User: The target is a glutaredoxin-like protein from the fungus Lichtheimia, and the binder is an antibody Fv made of VH and VL.
Target sequence: MASRAITLTLFSSSTCSLCTTAKDAILKVQKHYPFQLSVVDIHKPECPKEFADKYIFDIPVVHLNDQFLTQHRVKEDKLLDALKKYAATGVVNKIPS
Starting VH and VL sequences: VH: QVQLVQSGAEVKKPGSSVKVSCKASGGTFSSKATSWVRQAPGQGLEWMGWIADISGRTNYAQKFQGRVIITADESSNTAYMELNSLKSEDTAVYYCAKIFSDYSEEGGELTREIIDIWGQGTMVTVSS VL: DIVLTQTPLSLPVSLGDQASISCRSSQSLLKSEGFIHLHWYLQKPGQSPKLLIYKVSNRASGVPDRFSGSGSGTDFTLKISRVEAEDLGVYFCSQWSIFKSVTFGAGTKLELK

Backbone model:
């Protein structure tokens, strides 16, 4: 299998309980599948304005290598399947929430 | 239940400014954004801009860019809209609307729900 | 700016009728992420607008199930299966393009024949 570097970016907020649940699910998958996780608070200046504006009503949102992957709830088995497909093909397959 | 109470009606002269307040009470939800919308007599709804309550980031409708200033004071649960250089065509009812997000577990699926709540409106009359 | 065109502008009905209101966007509201921020409001005389449907098809809390929304891309529809007196007023569609801008349709007045 060719080694494709994978970064998941979780757009979140400190006051977002769905975001905490999504992060926990991502961390559980990370125990079994290698990738980097970047957690971005949309209310902080570090978040690009484009994404802060785009996602304010829709967090949590997860990107796989800067492409939209899924929103709201992260299902562990679906996330793992999407990561394996990306590793095999280089194509991000969106996960229905 | 959250309610929004806006400041009272105002009569203004052309060239002056108005600042309308919008205070939230009766709830513990922090709103995600506060939107300002106006409605001239007998007309439809016209969006002016909004503020992301936590970050203070704003986006203004192009028509009002440079004339409108929207601010929020999270400590008092109050948002403000200031419109400068008033003209007679600015005569309208000015509404604030606070947008909240929550979640629901309909049919075993967790989904993001959008809730908005509107103030009662503030009549601003611009005449000489 | 995205223009929302509502039809009809006036919709005379009898109580118990089915009503259908169209909202057409000048450009697709479907984002690559699958988000569609197209919403429906009812404004009764002398009142503030009230959210009826958010994100195309989701009823806001307390909205009766006789209200339904559908559509995708540029064409959206609000339906009322059996009009009641409390449903009379002006209906607006609204789009929220990525927190960047908000527009409203011109409104559809639902009124008795």
């Amino acid at each position: 299998m060719a080694s494709r570097a994978i970064t998941l970016t979780l757009f979140s907020s400190s006051t977002c309980s769905l975001c905490t649940t999504a992060k926990d699910a991502i961390l559980k998958v990370q125990k079994h599948y290698p990738f980097q996780l970047s957690v971005v608070d949309i209310h902080k200046p570090e978040c690009p304005k484009e994404f802060a504006d785009k996602y304010i009503f829709d967090i949590p949102v997860v990107h796989l290598n800067d492409q939209f992957l899924t929103q709201h709830r992260v299902k562990e088995d679906k996330l793992l399947d999407a990561l394996k497909k990306y590793a095999a093909t280089g194509v991000v397959n969106k996960i229905p929430s | 239940q959250v309610q929004l109470v806006q400041s009272g009606a105002e009569v203004k002269k052309p060239g002056s400014s108005v600042k309308v307040s919008c205070k939230a009470s009766g709830g513990t939800f922090s709103s995600k954004a506060t939107s300002w919308v106006r409605q001239a007599p007998g007309q439809g709804l016209e969006w002016m801009g909004w503020i992301a309550d936590i970050s203070g980031r704003t986006n203004y409708a192009q028509k009002f860019q440079g004339r409108v200033i929207i601010t929020a004071d999270e400590s008092s649960n109050t948002a403000y809209m200031e419109l400068n250089s008033l003209k007679s065509e600015d005569t309208a009812v000015y509404y604030c609307a606070k947008i909240f997000s929550d979640y629901s577990e309909e049919g075993g699926e967790l989904t993001r729900e959008i809730i908005d709540i509107w103030g009662q409106g503030t009549m601003v009359t611009v005449s000489s | 700016d995205i223009v929302l065109t509502q039809t009809p502008l006036s919709l005379p009905v009898s109580l118990g009728d089915q009503a259908s209101i169209s909202c057409r966007s000048s450009q697709s509201l479907l984002k690559s992420e699958g988000f569609i921020h197209l919403h429906w409001y009812l404004q009764k005389p002398g009142q503030s607008p009230k959210l009826l449907i958010y994100k195309v098809s989701n009823r806001a809390s307390g909205v009766p199930d006789r209200f339904s929304g559908s559509g995708s891309g540029t064409d959206f529809t609000l339906k009322i299966s059996r009009v009641e007196a409390e449903d009379l007023g002006v209906y607006f569609c609204s789009q929220w393009s990525i927190f960047k801008s908000v527009t409203f349709g011109a409104g559809t007045k639902l009124e008795l024949k």
How does this starting design sit on the target?

Model: It centers on target Phe57. Trp50, Ala33, Lys32 and Ile99 of VH and His37, Trp96 and Phe99 of VL all pack there. To one side, Tyr103, Leu110 and Arg112 in CDR-H3 of VH reach target Leu18, while Ile54 and Ser55 in CDR-H2 lie against His43. On the VL side, Glu33 in CDR-L1 pairs with Lys54, and Lys55 in CDR-L2 pairs with Asp58. Residues are numbered sequentially along each chain. Both these structures and the shifts in binding discussed here are computed by a model that scores predicted interfaces; none of it is measured.

User: Lys32 in CDR-H1 of VH packs on target Ile56 and Phe57. Does Lys32Trp impair binding of this binder to the target?

Model: Yes, binding is predicted to be impaired, so the starting design remains the running best. Trp32 still packs on Ile56 and Phe57, so the contacts alone don't explain the loss. The much larger ring system may simply fit less well here.

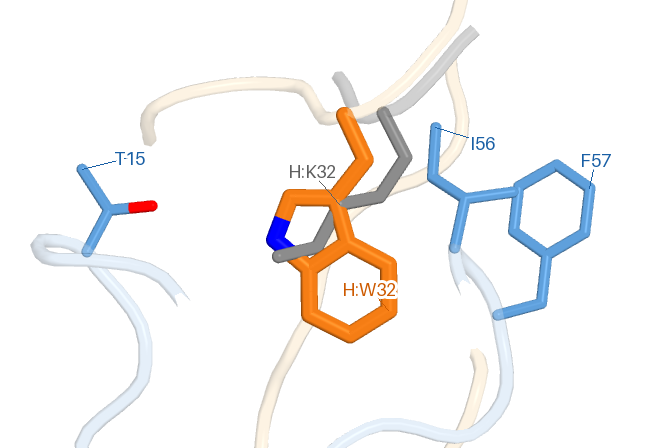
VH Lys32Trp beside target residues Thr15, Ile56 and Phe57, with the old side chain in gray, the new one in orange and the target in blue. Only one of the repeated predictions is pictured each time, with dashes for its possible hydrogen bonds; the text goes by what most predictions agree on, which may be fewer bonds.

User: Please excuse the basic question, but what does Ile115Asn, in CDR-H3 of VH, do to affinity for the target? Ile115 has no steady contact with it.

Model: It leaves predicted affinity about the same, and the running best stays as it was. Asn115 makes no steady target contact either, which fits a position away from the interface. Small gains appear elsewhere: the backbone of VH Thr58 hydrogen-bonds to target Lys49, and VL Phe99 packs on Glu50.

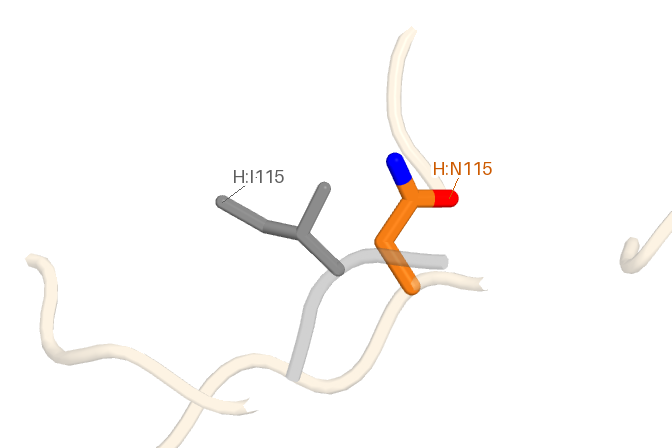
VH Ile115Asn, with no target residue close enough to be drawn.

User: Now CDR-L3. Phe99 of VL packs on target Asp53, Ile56 and Phe57. Tell me whether the Phe99Arg variant gains or loses affinity for the target.

Model: It is predicted to lose affinity, and the candidate is set aside. Arg99 only grazes target Glu50, and VL Glu33 gives up its hydrogen bond and packing with Tyr55. The likely reason is that a charged chain doesn't replace the aromatic packing Phe99 supplied.

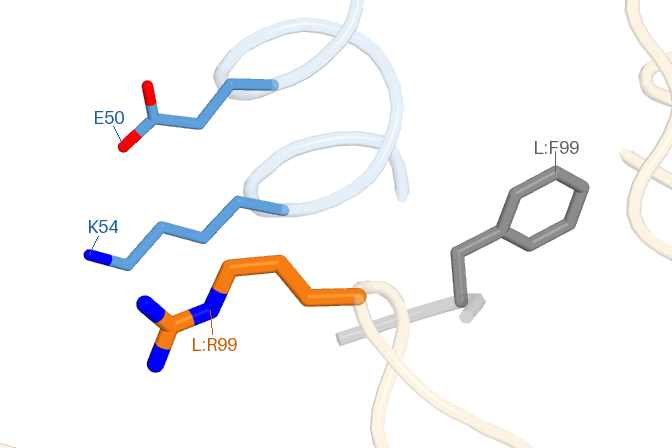
VL Phe99Arg near target residues Glu50 and Lys54, with the old binder laid onto the new pose.

User: Ser101 in CDR-H3 of VH makes only slight contact with target Phe57. Does Ser101Met make this binder a weaker binder of the target?

Model: No, a stronger one is predicted, and Ser101Met becomes part of the running best. Met101 packs properly on Phe57, and VH Arg112 gains a hydrogen bond to target Gln71. A longer, greasy side chain probably suits the aromatic Phe57 better than a small polar one.

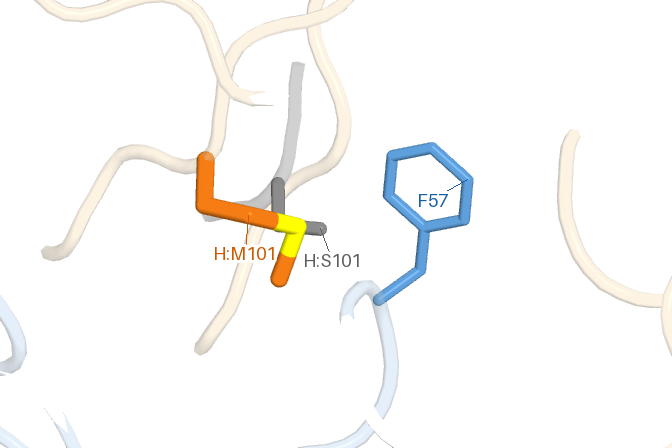
VH Ser101Met beside target Phe57.

User: Take three mutations together: Ser55Ile + Arg112Ile in VH and Phe99Asn in VL. In the running best, Ser55 grazes target His43 and Phe99 has no steady contact. Arg112 packs on Leu18, Asp58 and His72, and hydrogen-bonds to the backbone of Asp58 and Ile59 and to Gln71. Does the set impair binding?

Model: Yes, severely, by prediction, and the running best is unchanged. The model can't settle on a reliable placement for this candidate, so there are no new contacts to read. Arg112 had the most to lose, since isoleucine cannot make its hydrogen bonds, but the three mutations came together and the blame can't be divided.

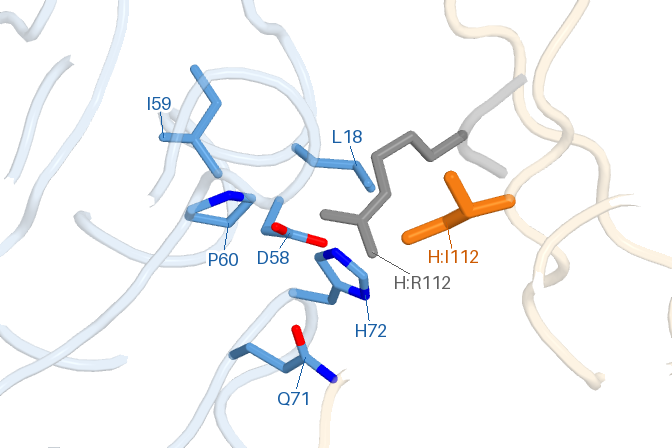
VH Arg112Ile near target residues Leu18, Asp58, Ile59, Pro60, Gln71 and His72.

User: Another trio, all in VH: Ala52Asp in CDR-H2, with Asp102Ile + Ile115Asn in CDR-H3. Ala52 just brushes target Ile56, and the other two have no steady contact. What does this do to affinity?

Model: It is predicted to raise it, and all three mutations join the running best. Asp52 now hydrogen-bonds to target His43, while Ile102 and Asn115 still touch nothing steadily. VL Lys55 gains a hydrogen bond to the backbone of Phe57, though VH Ala33 and VL His37 lose their packing on that residue. Which mutation helps is unclear from this candidate alone.

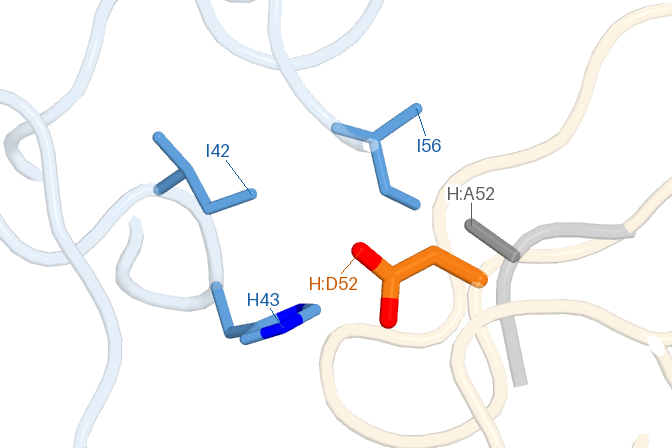
VH Ala52Asp near target residues Ile42, His43 and Ile56.

User: Then test one piece. With Asp52 hydrogen-bonded to target His43, tell me whether the Asp52Ala variant gains or loses affinity.

Model: Neither; predicted affinity is about the same, and the running best keeps Asp52. Ala52 loses the hydrogen bond and merely brushes Ile56. That bond therefore seems to add little by itself, and Asp52 is unlikely to explain the trio's gain.

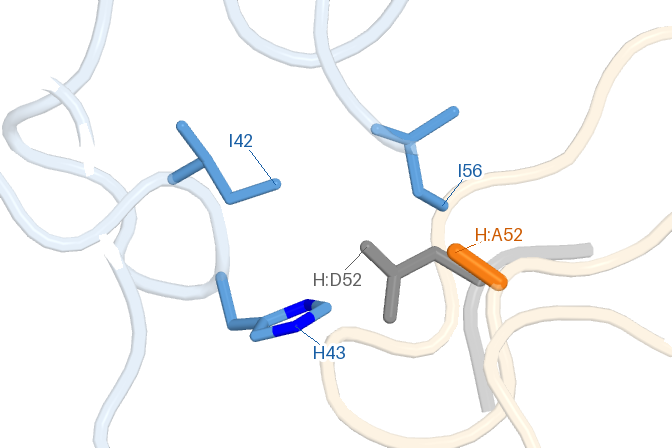
VH Asp52Ala near target residues Ile42, His43 and Ile56.

User: Next, Tyr103Asp + Arg112Lys in VH with Glu33Asp in VL. Tyr103 packs on target Cys16, Ser17 and Leu18. Arg112 packs on Leu18, Asp58 and His72, with hydrogen bonds to Gln71 and to the backbone of Asp58 and Ile59. Glu33 pairs with Lys54 and packs on Tyr55 and Phe68. Does this make a weaker binder?

Model: Yes, far weaker by prediction, so the running best stands. Asp103 hardly reaches Leu18, Lys112 keeps packing on Leu18 and His72 but loses every hydrogen bond, and Asp33 loses the salt bridge. VH Lys32 also drops its contacts with Ser13, Ile56 and Phe57. Shorter or differently shaped side chains probably can't span the same contacts, but no single mutation can be blamed.

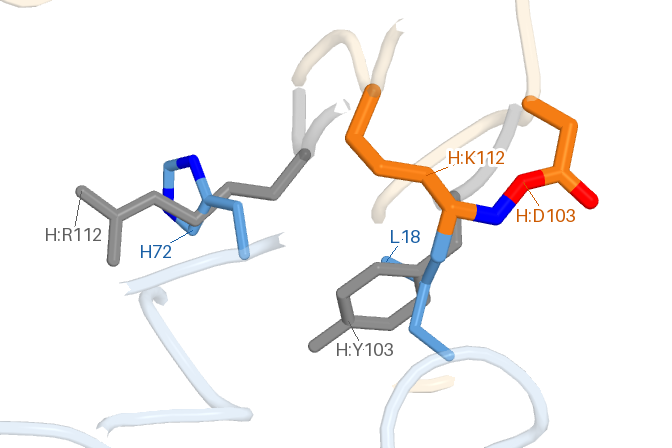
VH Tyr103Asp and Arg112Lys near target residues Leu18 and His72, with the old binder laid onto the new pose.

User: Thr111 in CDR-H3 of VH lightly touches target Leu18 and Arg73. Does Thr111Ser impair binding?

Model: No; predicted binding is left about where it was, and the running best doesn't change. Ser111 makes the same light contacts. The two side chains are both small and carry a hydroxyl, so a similar result is reasonable.

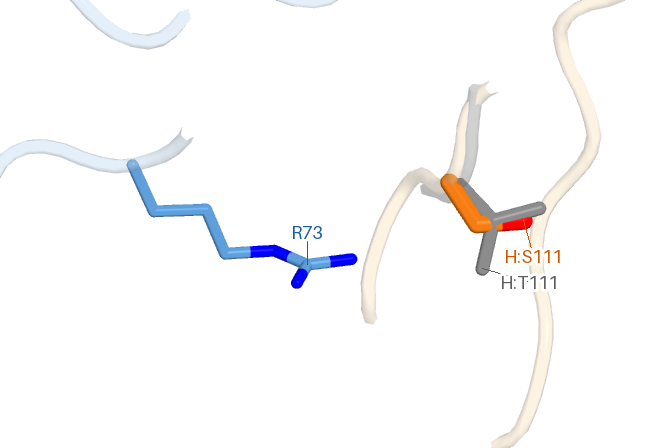
VH Thr111Ser beside target Arg73.

User: What about Glu109Asp + Thr111Tyr in VH with Glu33Asp in VL? Glu109 packs on and forms a salt bridge with target Arg73, Thr111 lightly touches Leu18 and Arg73, and Glu33 pairs with Lys54 while packing on Tyr55 and Phe68. What happens to affinity?

Model: It is predicted to fall sharply, and the candidate is dropped. No trustworthy pose emerges, so the new contacts are unknown. Both acids become shorter, which may weaken their reach to Arg73 and Lys54, but the bulky Tyr111 arrives at the same time and the effects can't be separated.

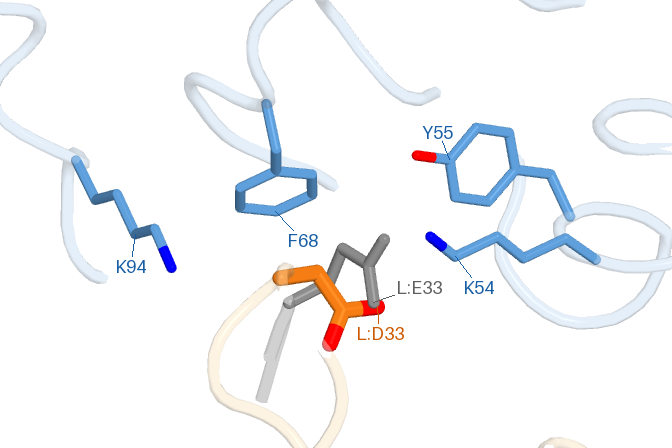
VL Glu33Asp near target residues Lys54, Tyr55, Phe68 and Lys94.

User: Back to CDR-H1 of VH. Lys32 now hydrogen-bonds to target Ser13 and packs on Ile56 and Phe57. Tell me whether the Lys32Leu variant gains or loses affinity.

Model: It is predicted to gain affinity, and Leu32 enters the running best. The Ser13 bond goes, but Leu32 keeps the packing on Ile56 and Phe57, and VH Ala33 packs on Phe57 again. Since Trp32 packed on the same pair and did worse, greasiness alone isn't the answer; leucine's moderate size may be what fits.

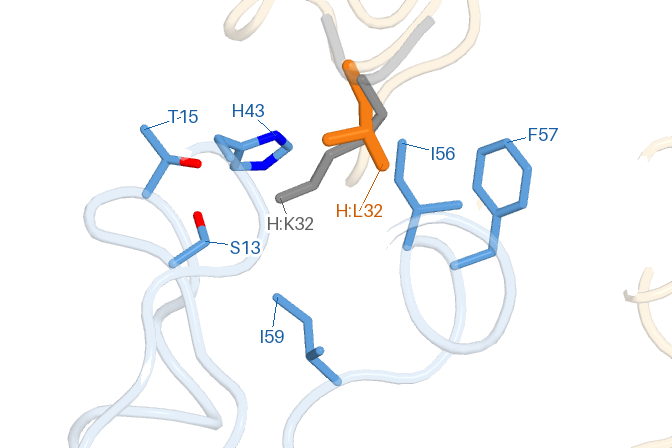
VH Lys32Leu near target residues Ser13, Thr15, His43, Ile56, Phe57 and Ile59.

User: Tyr103 of VH still packs on target Cys16, Ser17 and Leu18. Does Tyr103Asn make this binder a weaker binder of the target?

Model: Yes, weaker by prediction, so Tyr103 stays in the running best. Asn103 hydrogen-bonds to Ser17 but loses the packing. VH Glu109 gains a salt bridge with Lys75, yet Met101 loses its packing on Phe57. The new polar contacts apparently don't make up for the missing aromatic ring.

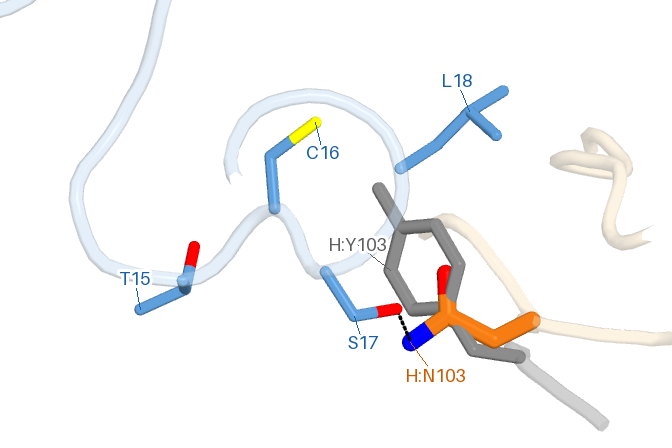
VH Tyr103Asn near target residues Thr15, Cys16, Ser17 and Leu18.

User: Three more in VH: Ser55Asp + Ile99Asn + Arg112Gly. Ser55 packs on target His43, Ile99 packs on Phe57, and Arg112 packs on Leu18 and hydrogen-bonds to the backbone of Ile59. Does this set impair binding?

Model: Yes, badly, according to the prediction, and the running best holds. Asp55 adds a hydrogen bond to His43 and Asn99 still packs on Phe57, but Gly112 barely meets Leu18. VH Arg57 also trades its hydrogen bonds to the backbone of Ile42 and Cys47 for a salt bridge with Asp53. Glycine has no side chain to replace arginine's contacts, a likely part of the loss, though the mutations aren't isolated.

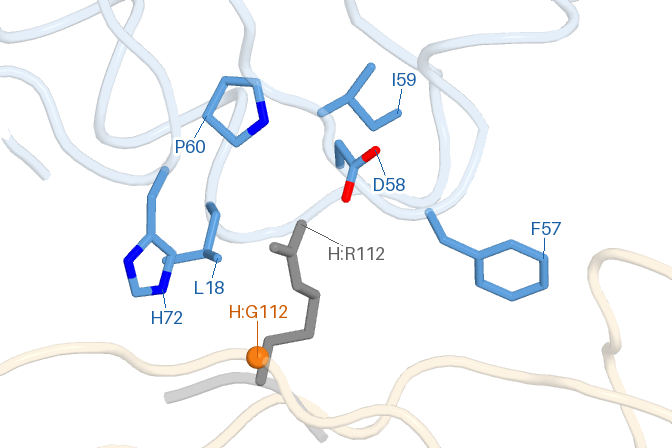
VH Arg112Gly near target residues Leu18, Phe57, Asp58, Ile59, Pro60 and His72.

User: A subtler change at VH Tyr103, which packs on target Cys16, Ser17 and Leu18: what does Tyr103Phe do to affinity?

Model: It is predicted to reduce it, and the running best keeps its tyrosine. Phe103 packs on the same three residues, so those contacts don't account for the drop. Only the hydroxyl is gone, which suggests it matters, even though no hydrogen bond to the target is seen from it.

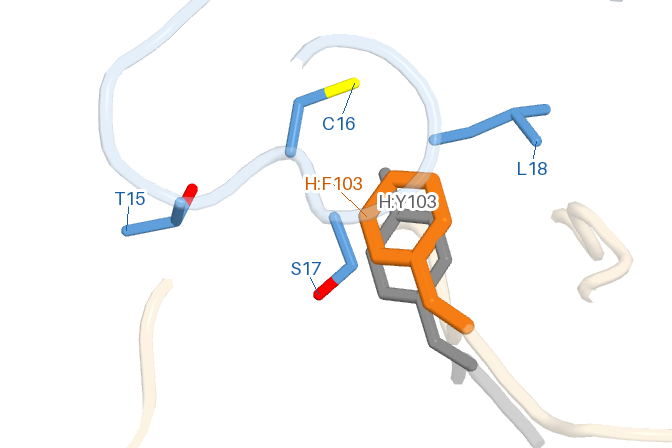
VH Tyr103Phe near target residues Thr15, Cys16, Ser17 and Leu18.

User: And Glu109Asp in VH with Trp96Tyr + Lys100Arg in VL? Glu109 packs on and pairs with target Arg73, Trp96 packs on Phe57, and Lys100 sits near Lys49, a like charge. Does the variant gain or lose affinity?

Model: It is predicted to lose affinity, and the running best is kept. Asp109 holds the salt bridge but not the packing, Tyr96 still packs on Phe57, and Arg100 forms a new salt bridge with Asp53. Meanwhile VH Trp50 loses its packing on Phe57. The new charge pair evidently doesn't offset the rest, but the contacts don't show which mutation costs most.

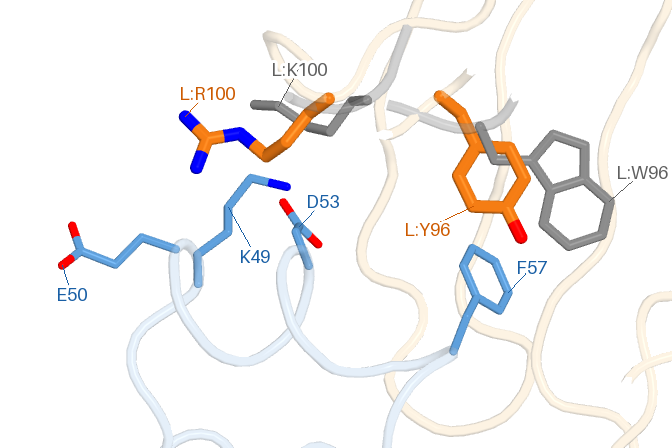
VL Trp96Tyr and Lys100Arg near target residues Lys49, Glu50, Asp53 and Phe57.

User: Which design comes out on top?

Model: The one carrying Lys32Leu, Ala52Asp, Ser101Met, Asp102Ile and Ile115Asn, all in VH, with VL untouched. It is predicted to bind far better than the starting design, though whether it really binds is unknown.
Final VH and VL sequences: VH: QVQLVQSGAEVKKPGSSVKVSCKASGGTFSSLATSWVRQAPGQGLEWMGWIDDISGRTNYAQKFQGRVIITADESSNTAYMELNSLKSEDTAVYYCAKIFMIYSEEGGELTREINDIWGQGTMVTVSS VL: DIVLTQTPLSLPVSLGDQASISCRSSQSLLKSEGFIHLHWYLQKPGQSPKLLIYKVSNRASGVPDRFSGSGSGTDFTLKISRVEAEDLGVYFCSQWSIFKSVTFGAGTKLELK

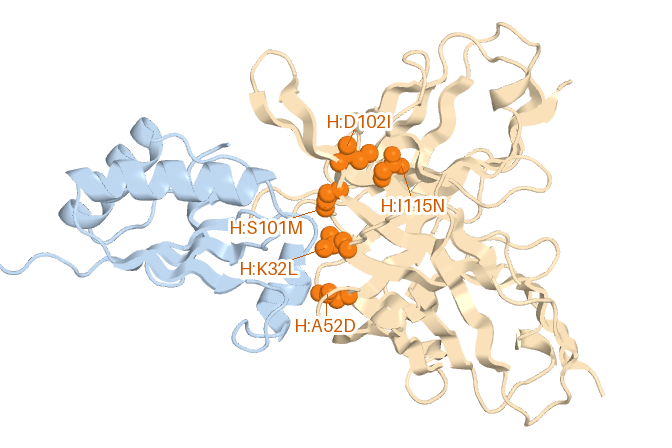
The whole final complex, with the target in pale blue, the binder in pale orange and the side chains that differ from the start as orange spheres.

User: So what does this target want from a binder?

Model: The predictions favor a greasy, well-fitted cluster around target Phe57. In VH, that means a mid-sized leucine at 32 rather than tryptophan, and methionine at 101 rather than serine. In VL, they favor phenylalanine over arginine at 99.

Beside Leu18, they favor tyrosine at VH 103: phenylalanine and asparagine each do worse alone, so both ring and hydroxyl seem to count. Arginine at VH 112 looks valuable, since isoleucine, lysine and glycine all appear in much weaker candidates, but always with other mutations. The same caution applies to keeping full-length glutamates at VH 109, facing Arg73, and VL 33, facing Lys54.

Avoid trading packing for a new polar contact and expecting a gain: Asn103 shows the risk. There is more freedom at VH 52, where alanine and aspartate score alike, at VH 111 for serine, and at VH 115, which lies off the interface.